Researcher: The target is dynein light chain roadblock-type 1, a small subunit of the dynein motor, and the binder is a nanobody, numbered sequentially along its chain.

Target sequence: MAEVEETLKRLQSQKGVQGIIVVNTEGIPIKSTMDNPTTTQYASLMHSFILKARSTVRDIDPQNDLTFLRIRSKKNEIMVAPDKDYFLIVIQNPTE

Starting nanobody: EVQLVESGGGLVQAGGSLRLSCVASGITVSDSVLAWYRQPPGNERDWVATILRRIIIYADSVKGRFTVSRDNAKNTLYLQMNSLEPEDTATYYCWDFWRDIWGQGTLVTVSS

Predicted complex (target, then binder):
């Protein structure tokens, strides 16, 4: 568990990273580098969005599965990497 | 069952190179958050590098000398170690962030 916390700190230290949130399959944030209101907002919204994205990929091709979601906006880029039991949400500066 | 198996360790002279492998089962290397750690004899485990998709970060002590890569077809994570120094002598482990699972390790000995 100490290694998990240190990994989040190291990733947070990368240039351009605004925040990192780990969310379980039910949408509950279990680790975050951001404040509680921001964490709750991202966790709830991205949980709903990633489930729909996953189902969309599977509906188009049932033998396919979502591995990665990236949303770029004017102020940031939200990366969601799903795993079996968790989602990793990384909020970062927009990339070129 | 998730398993990580390291290999490729051995005895090497200072200035030499060695490539370590971590073969994974039960997880997909390309979708995982993985790391290399090392434990020098008689010391605690030290972080070496972490990989998440295209993001790779290194400890300052190995930056520029070590390179992490993966082969998705073989479900294998690699650590290429160049310009080895005696201080790099350690048992090297791969680690899975999500499951908090370690491999059994592979010993690297760097002689001067």
């Amino acid at each position: 568990m100490a290694e998990v916390e240190e990994t989040l700190k190291r990733l947070q230290s990368q240039k351009g990273v605004q925040g990192i949130i780990v969310v379980n399959t039910e949408g509950i944030p279990i680790k975050s580098t951001m404040d509680n209101p921001t964490t709750t907002q991202y966790a709830s919204l991205m949980h709903s969005f990633i489930l729909k994205a996953r189902s969309t990929v599977r509906d188009i091709d049932p033998q396919n599965d979502l591995t990665f979601l990236r949303i770029r906006s004017k102020k940031n880029e939200i990366m969601v990497a799903p795993d079996k039991d968790y989602f990793l949400i990384v909020i970062q500066n927009p990339t070129e | 069952e998730v398993q990580l198996v390291e290999s490729g360790g051995g005895l090497v002279q200072a200035g030499g190179s060695l490539r370590l492998s971590c073969v994974a089962s039960g997880i997909t290397v390309s979708d995982s958050v993985l790391a290399w750690y090392r434990q020098p004899p008689g010391n605690e485990r030290d972080w070496v590098a972490t990989i998440l998709r295209r993001i790779i970060i290194y400890a300052d002590s190995v930056k520029g000398r070590f390179t992490v890569s993966r082969d998705n077809a073989k479900n294998t994570l690699y650590l290429q170690m160049n310009s080895l120094e005696p201080e790099d002598t350690a048992t090297y482990y791969c680690w899975d962030f999500w499951r908090d699972i370690w491999g059994q390790g592979t010993l690297v000995t760097v002689s001067s």

What is the site like?

Modeller: The target's first helix and neighbouring strands form a hydrophobic surface, including Leu11, Val22, Phe68, Met79 and Leu88, bordered by charged residues such as Arg10, Arg70, Asp83 and Asp85. The nanobody meets it with CDR2, CDR3 and some framework. All structures and effects on binding here are computed estimates, not measurements.

Researcher: The first candidate changes the binder's arginine 53 to methionine and tryptophan 98 to phenylalanine. Arg53, in CDR2, touches the target's Phe68, and Trp98, in CDR3, lies against Val22, Asp83, Tyr86 and Leu88. What happens?

Modeller: Predicted affinity rises, making this the best design so far. Phe98 keeps the same partners, while Met53 adds the target's Ala81. Methionine plausibly suits that nonpolar patch, but neither substitution can take the credit alone.

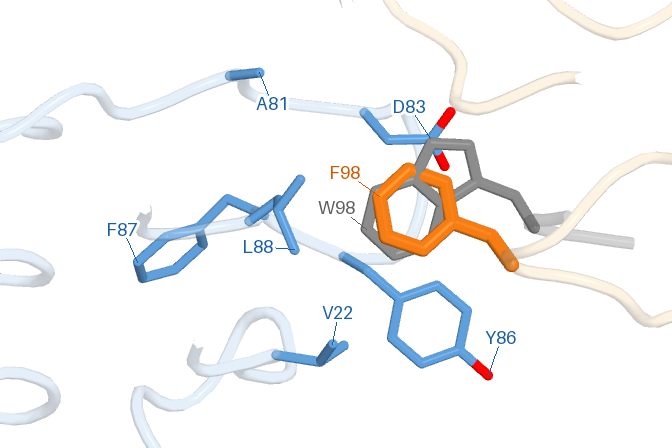
Tryptophan 98 to phenylalanine near Val22, Tyr86 and Leu88, with the old side chain gray, the new one orange and target residues blue. Dashes in these pictures mark polar contacts in a single prediction; the text follows the consensus of the predictions, so the two can differ.

Researcher: What about isoleucine 57 to methionine? This CDR2 residue rests on the target's Arg10 and Gln14.

Modeller: Predicted affinity holds level, so Ile57 stays. Methionine also reaches the target's Leu11, but its greater flexibility may offset the extra contact.

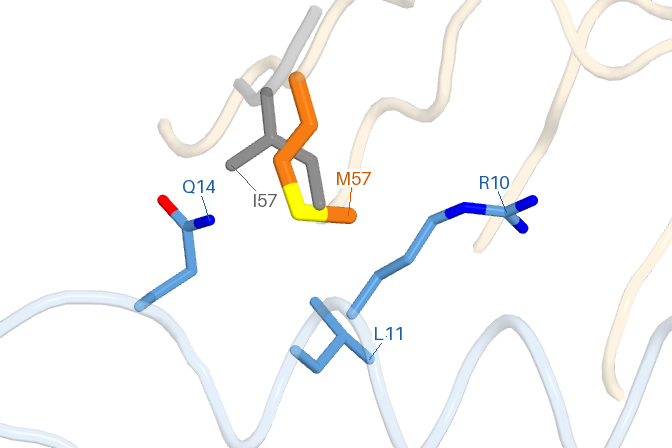
Isoleucine 57 to methionine beside the target's Arg10, Leu11 and Gln14.

Researcher: In CDR3, Phe97 covers the target's Val4, Thr7, Leu8 and Val22, and Phe98 sits alongside. Suppose we change phenylalanine 97 to aspartate and phenylalanine 98 to threonine?

Modeller: Predicted affinity falls sharply, and the nanobody binds in a different modelled pose. Asp97 hydrogen-bonds to the target's Thr7 and forms a salt bridge with Arg10, while Thr98 finds no stable partner. Those polar contacts apparently cannot replace two buried rings.

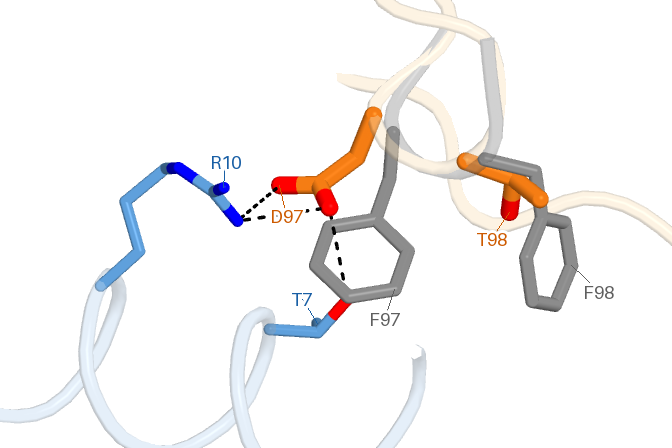
Phenylalanine 97 to aspartate and phenylalanine 98 to threonine near the target's Thr7 and Arg10, with the old binder overlaid on the new pose.

Researcher: Take isoleucine 55 to leucine with phenylalanine 98 to lysine. Ile55, in CDR2, only grazes the target's Gln92, and Phe98 sits among Val22, Asp83, Tyr86 and Leu88.

Modeller: There is a large fall in predicted affinity, and no reliable pose emerges. Burying lysine's charge among nonpolar residues is the likely problem, though this pair doesn't isolate it.

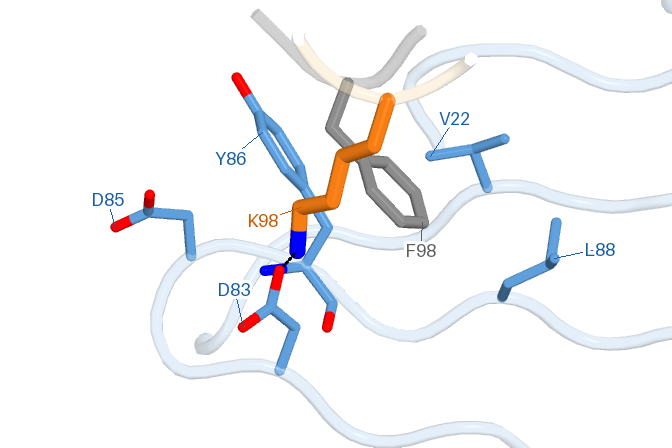
Phenylalanine 98 to lysine amid the target's Val22, Asp83, Tyr86 and Leu88.

Researcher: In CDR2, Leu52 touches the target's Leu11 and Leu88, and Arg54 sits near the like-charged Arg70. How do leucine 52 to phenylalanine and arginine 54 to glutamine fare?

Modeller: Predicted affinity hardly moves, so neither is kept. Phe52 contacts the target's Met79, Ala81, Leu88 and Val90, and Gln54 removes the charge while only brushing Arg70. The binder's Ile55 gains Gln14, but Met53 loses Ala81, so gains and losses may cancel.

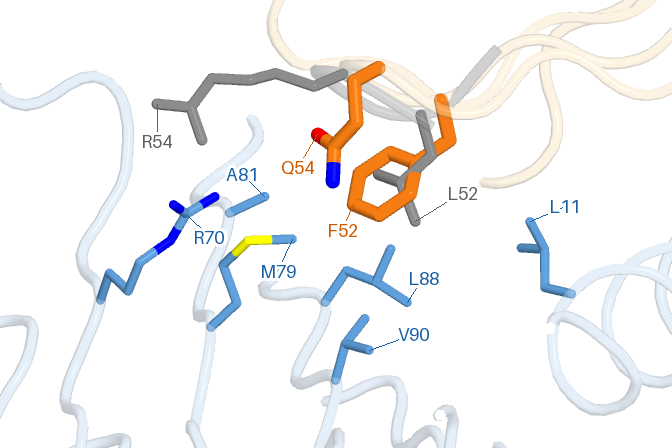
Leucine 52 to phenylalanine and arginine 54 to glutamine near the target's Arg70, Met79 and Leu88.

Researcher: And serine 32 to glycine with isoleucine 57 to threonine? Ser32, in CDR1, skims the target's Asp83, while Ile57 meets Arg10 and Gln14.

Modeller: Predicted affinity falls. Gly32 has no lasting contact, and Thr57 keeps Gln14 but loses Arg10, although the binder's Ile55 picks up Gln14. A looser CDR1 or a more polar position 57 could be responsible.

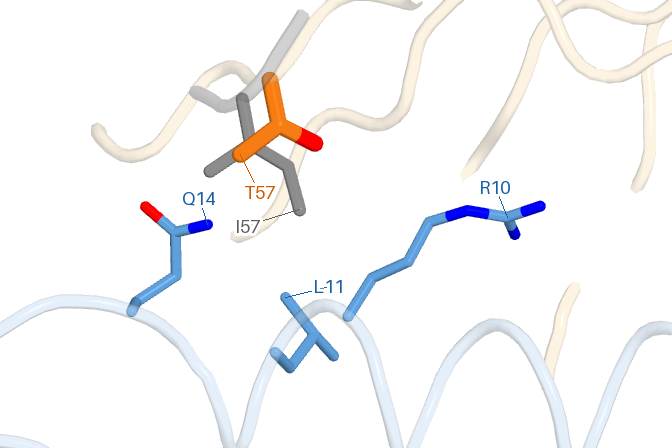
Isoleucine 57 to threonine beside the target's Arg10, Leu11 and Gln14.

Researcher: What of phenylalanine 97 to leucine alone? The ring spans the target's Val4, Thr7, Leu8 and Val22.

Modeller: That lowers predicted affinity. Leu97 retains only Thr7, and the binder's Met53 slips off Ala81. Being hydrophobic seems insufficient here, since leucine lacks the ring's breadth and reach.

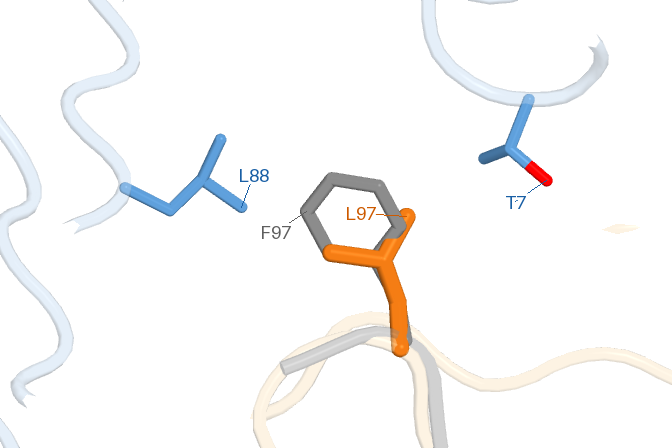
Phenylalanine 97 to leucine near the target's Thr7 and Leu88, with the old binder overlaid on the new pose.

Researcher: Next come methionine 53 to arginine and isoleucine 57 to valine. Met53 touches the target's Phe68 and Ala81, and Ile57 touches Arg10 and Gln14.

Modeller: Predicted affinity is essentially unchanged, and the best design so far stands. Arg53 lies against Phe68 and Met79, perhaps using its hydrocarbon stem much as methionine would. Val57 keeps only Gln14, which suggests the Arg10 contact is dispensable.

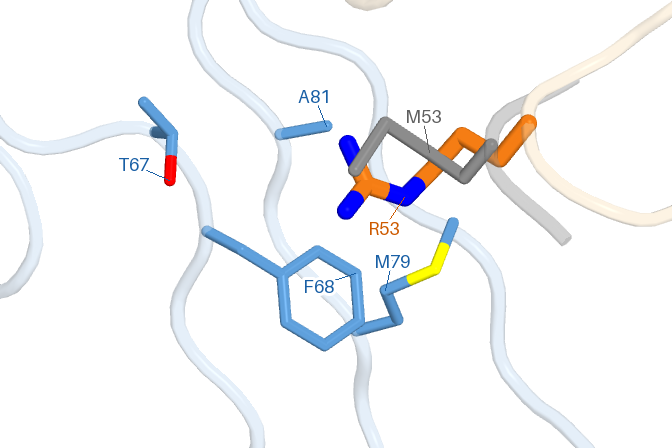
Methionine 53 to arginine beside the target's Phe68, Met79 and Ala81.

Researcher: Consider arginine 54 to serine with arginine 99 to aspartate. Arg54 neighbours the target's Arg70, while Arg99, in CDR3, forms salt bridges with Asp83 and Asp85.

Modeller: This candidate's predicted affinity falls. Ser54 and Asp99 make only glancing contact with the target's Arg70 and Lys84, respectively. The binder's Trp95 also loses Thr7, and Phe98 loses Val22. Replacing the salt bridges with a negative charge beside an acidic loop probably unsettles CDR3.

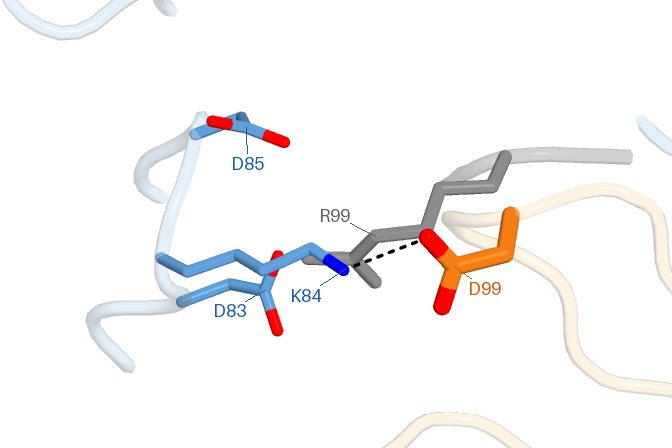
Arginine 99 to aspartate beside the target's Asp83, Lys84 and Asp85.

Researcher: How about leucine 52 to alanine and arginine 54 to isoleucine? Leu52 sits on the target's Leu11 and Leu88, and Arg54 faces Arg70.

Modeller: Predicted affinity rises, and both substitutions join the best design so far. Ala52 keeps Leu11, and Ile54 settles onto Phe68 and Met79. The binder's Met53 gains Val80 and Leu88, and its Asp31 gains Pro82. Alanine may make room for Met53 while isoleucine replaces repulsion with hydrophobic packing, but their contributions can't be separated.

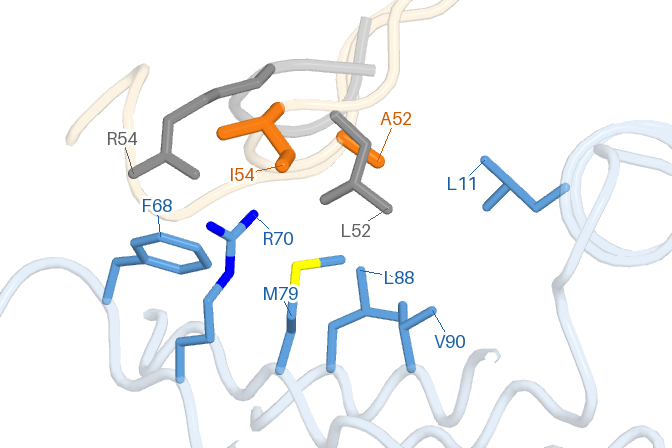
Leucine 52 to alanine and arginine 54 to isoleucine near the target's Leu11, Phe68, Arg70 and Met79.

Researcher: Met53 now nestles among the target's Phe68, Met79, Val80, Ala81, Leu88 and Val90. What does methionine 53 to glycine do?

Modeller: Predicted affinity falls. Gly53 makes no persistent contact, presumably leaving empty a patch that a long side chain can cover.

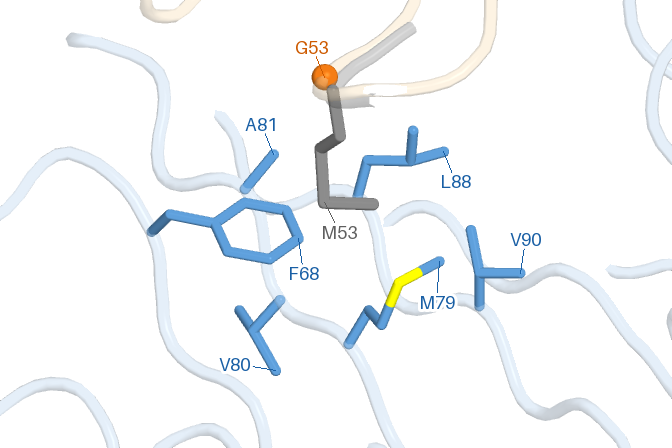
Methionine 53 to glycine among the target's Phe68, Met79, Ala81 and Leu88.

Researcher: And phenylalanine 98 to tyrosine with arginine 99 to aspartate? Phe98 contacts the target's Val22, Asp83, Tyr86 and Leu88, and Arg99 pairs with Asp83 and Asp85.

Modeller: Predicted affinity falls steeply, with no dependable pose. Charge reversal likely hurts, and tyrosine's hydroxyl may be awkward to bury, but the pair doesn't tell us how tyrosine would fare alone.

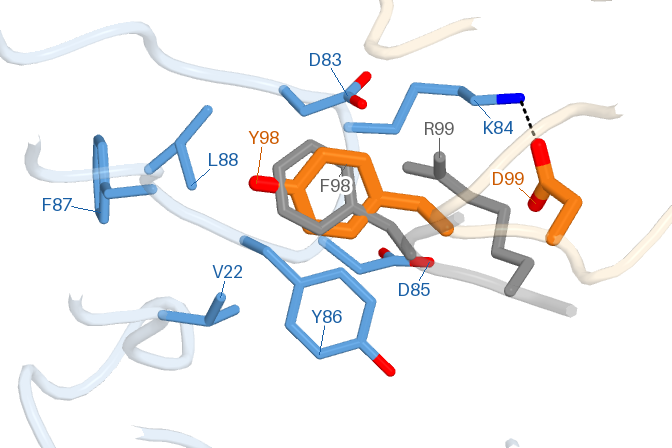
Phenylalanine 98 to tyrosine and arginine 99 to aspartate near the target's Asp83, Asp85 and Tyr86.

Researcher: Ile55 now lightly touches the target's Leu11, Gln14 and Met79. What follows from isoleucine 55 to proline?

Modeller: A large fall in predicted affinity. The pose shifts, with Pro55 against the target's Thr95. The binder's Ala52 loses Leu11, and Ile54 loses Phe68 and Met79. Proline restricts the backbone, so it probably distorts CDR2 and displaces its neighbours.

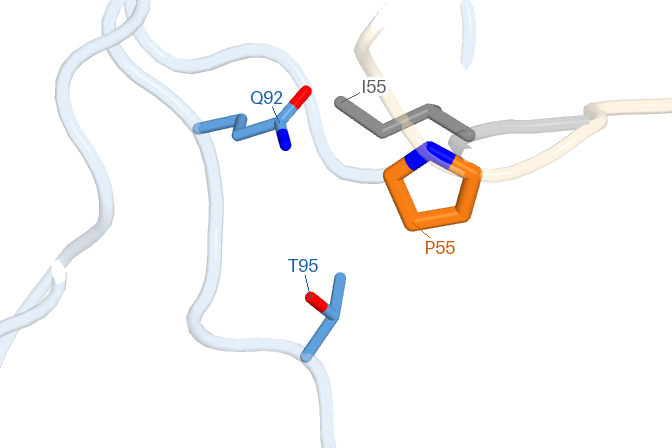
Isoleucine 55 to proline near the target's Gln92 and Thr95, with the old binder overlaid on the new pose.

Researcher: In CDR1, Asp31 lies against the target's Pro82 and Asp83. What about aspartate 31 to serine?

Modeller: Predicted affinity rises, so Ser31 enters the best design so far. It only brushes the target's Thr67, Ala81, Pro82 and Asp83. Packing doesn't explain the gain, which more likely comes from removing a negative charge beside Asp83.

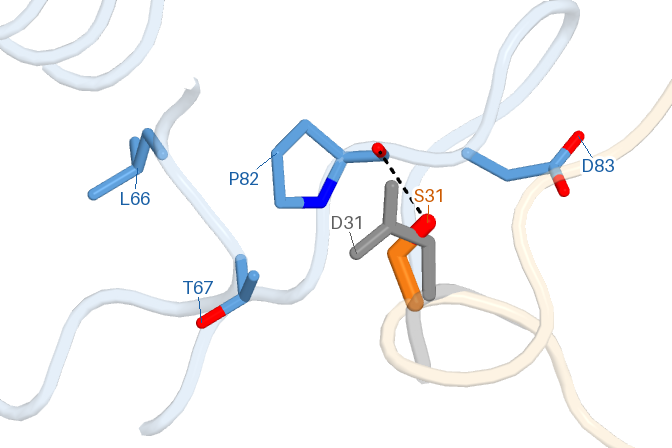
Aspartate 31 to serine near the target's Thr67, Pro82 and Asp83.

Researcher: Suppose we pair isoleucine 57 to phenylalanine with phenylalanine 97 to histidine? Ile57 meets the target's Arg10 and Gln14, and Phe97 covers Val4, Thr7, Leu8 and Val22.

Modeller: Predicted affinity falls a long way, and the pose becomes uncertain. Histidine may be too polar for that surface, and Phe57 could add crowding.

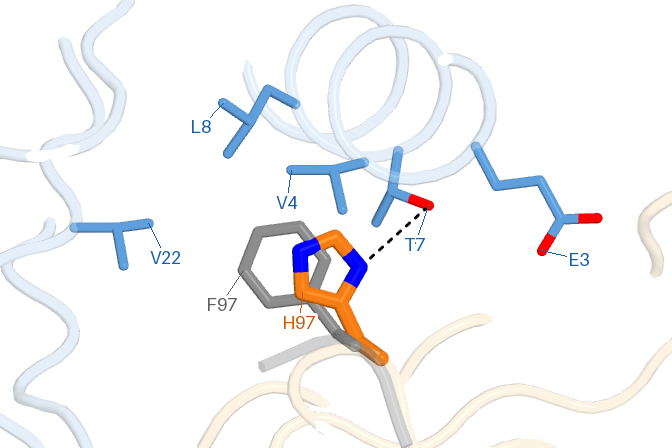
Phenylalanine 97 to histidine beside the target's Val4, Thr7, Leu8 and Val22.

Researcher: How does phenylalanine 98 to valine fare by itself? The ring sits among the target's Val22, Asp83, Tyr86 and Leu88.

Modeller: The fall in predicted affinity is large. Val98 reaches only Tyr86, and the binder's Ile54 loses Phe68, though Ser31 gains a hydrogen bond to Asp83. Valine is probably too small to fill the pocket.

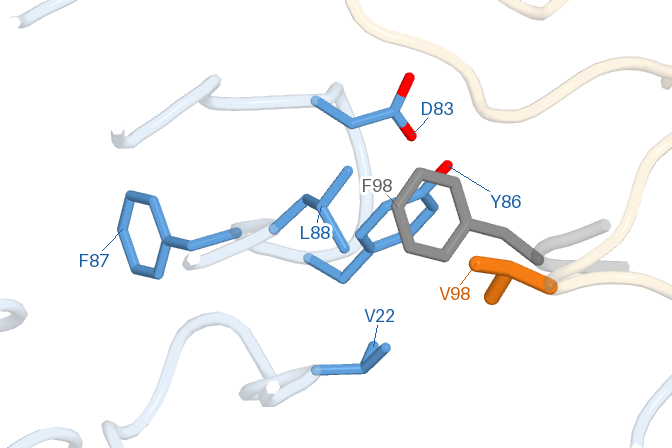
Phenylalanine 98 to valine among the target's Val22, Asp83, Tyr86 and Leu88.

Researcher: And phenylalanine 98 to lysine alone, in that same pocket?

Modeller: Predicted affinity falls heavily, leaving no trustworthy pose. This substitution therefore suffices to disrupt the modelled complex. Even with the target's Asp83 nearby, a flexible, charged chain seems a poor replacement for a ring.

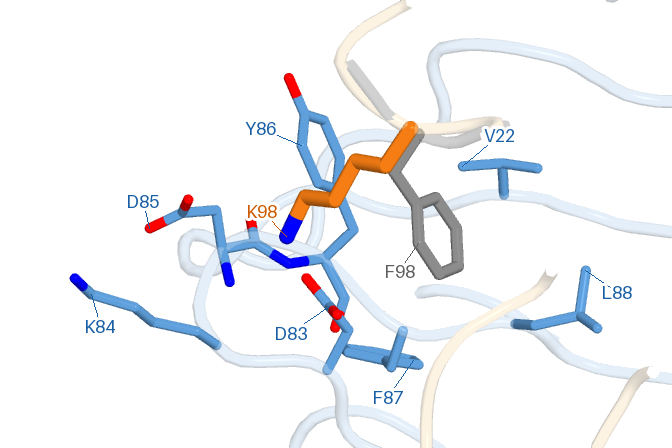
Phenylalanine 98 to lysine near the target's Val22, Asp83 and Leu88, with the variant overlaid on the earlier design's pose.

Researcher: Which design comes out best overall?

Modeller: The one carrying Ser31, Ala52, Met53, Ile54 and Phe98. Its predicted affinity is far above the starting nanobody's, and its interface is modelled with confidence.

Final sequence: EVQLVESGGGLVQAGGSLRLSCVASGITVSSSVLAWYRQPPGNERDWVATIAMIIIIYADSVKGRFTVSRDNAKNTLYLQMNSLEPEDTATYYCWDFFRDIWGQGTLVTVSS

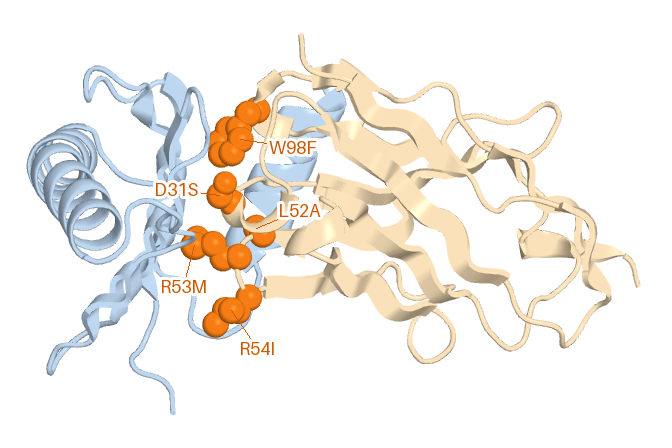
The final complex, with the target pale blue, the binder pale orange and side chains that differ from the start as orange spheres.

Researcher: So what does this target want from a binder?

Modeller: The predictions favor aromatic anchors in CDR3: Phe97 against the target's first helix and Val22, and Phe98 by Tyr86 and Leu88, where tryptophan also fits. Beside them, a positive residue at 99 complements the target's Asp83 and Asp85, and neutral serine at 31 is preferred to aspartate.

In CDR2, they favor a long side chain at 53, with small Ala52 and hydrophobic Ile54 as a pair, to cover the target's Phe68 and Met79 patch. Position 57 appears to tolerate methionine or valine. The binder's Tyr37, Trp47, Trp95 and Trp102 also line the helix, though no candidate varies them.

The predictions argue against smaller nonaromatic or polar residues at 97 and 98, glycine at 53, proline at 55, and negative charge facing the target's acidic loop.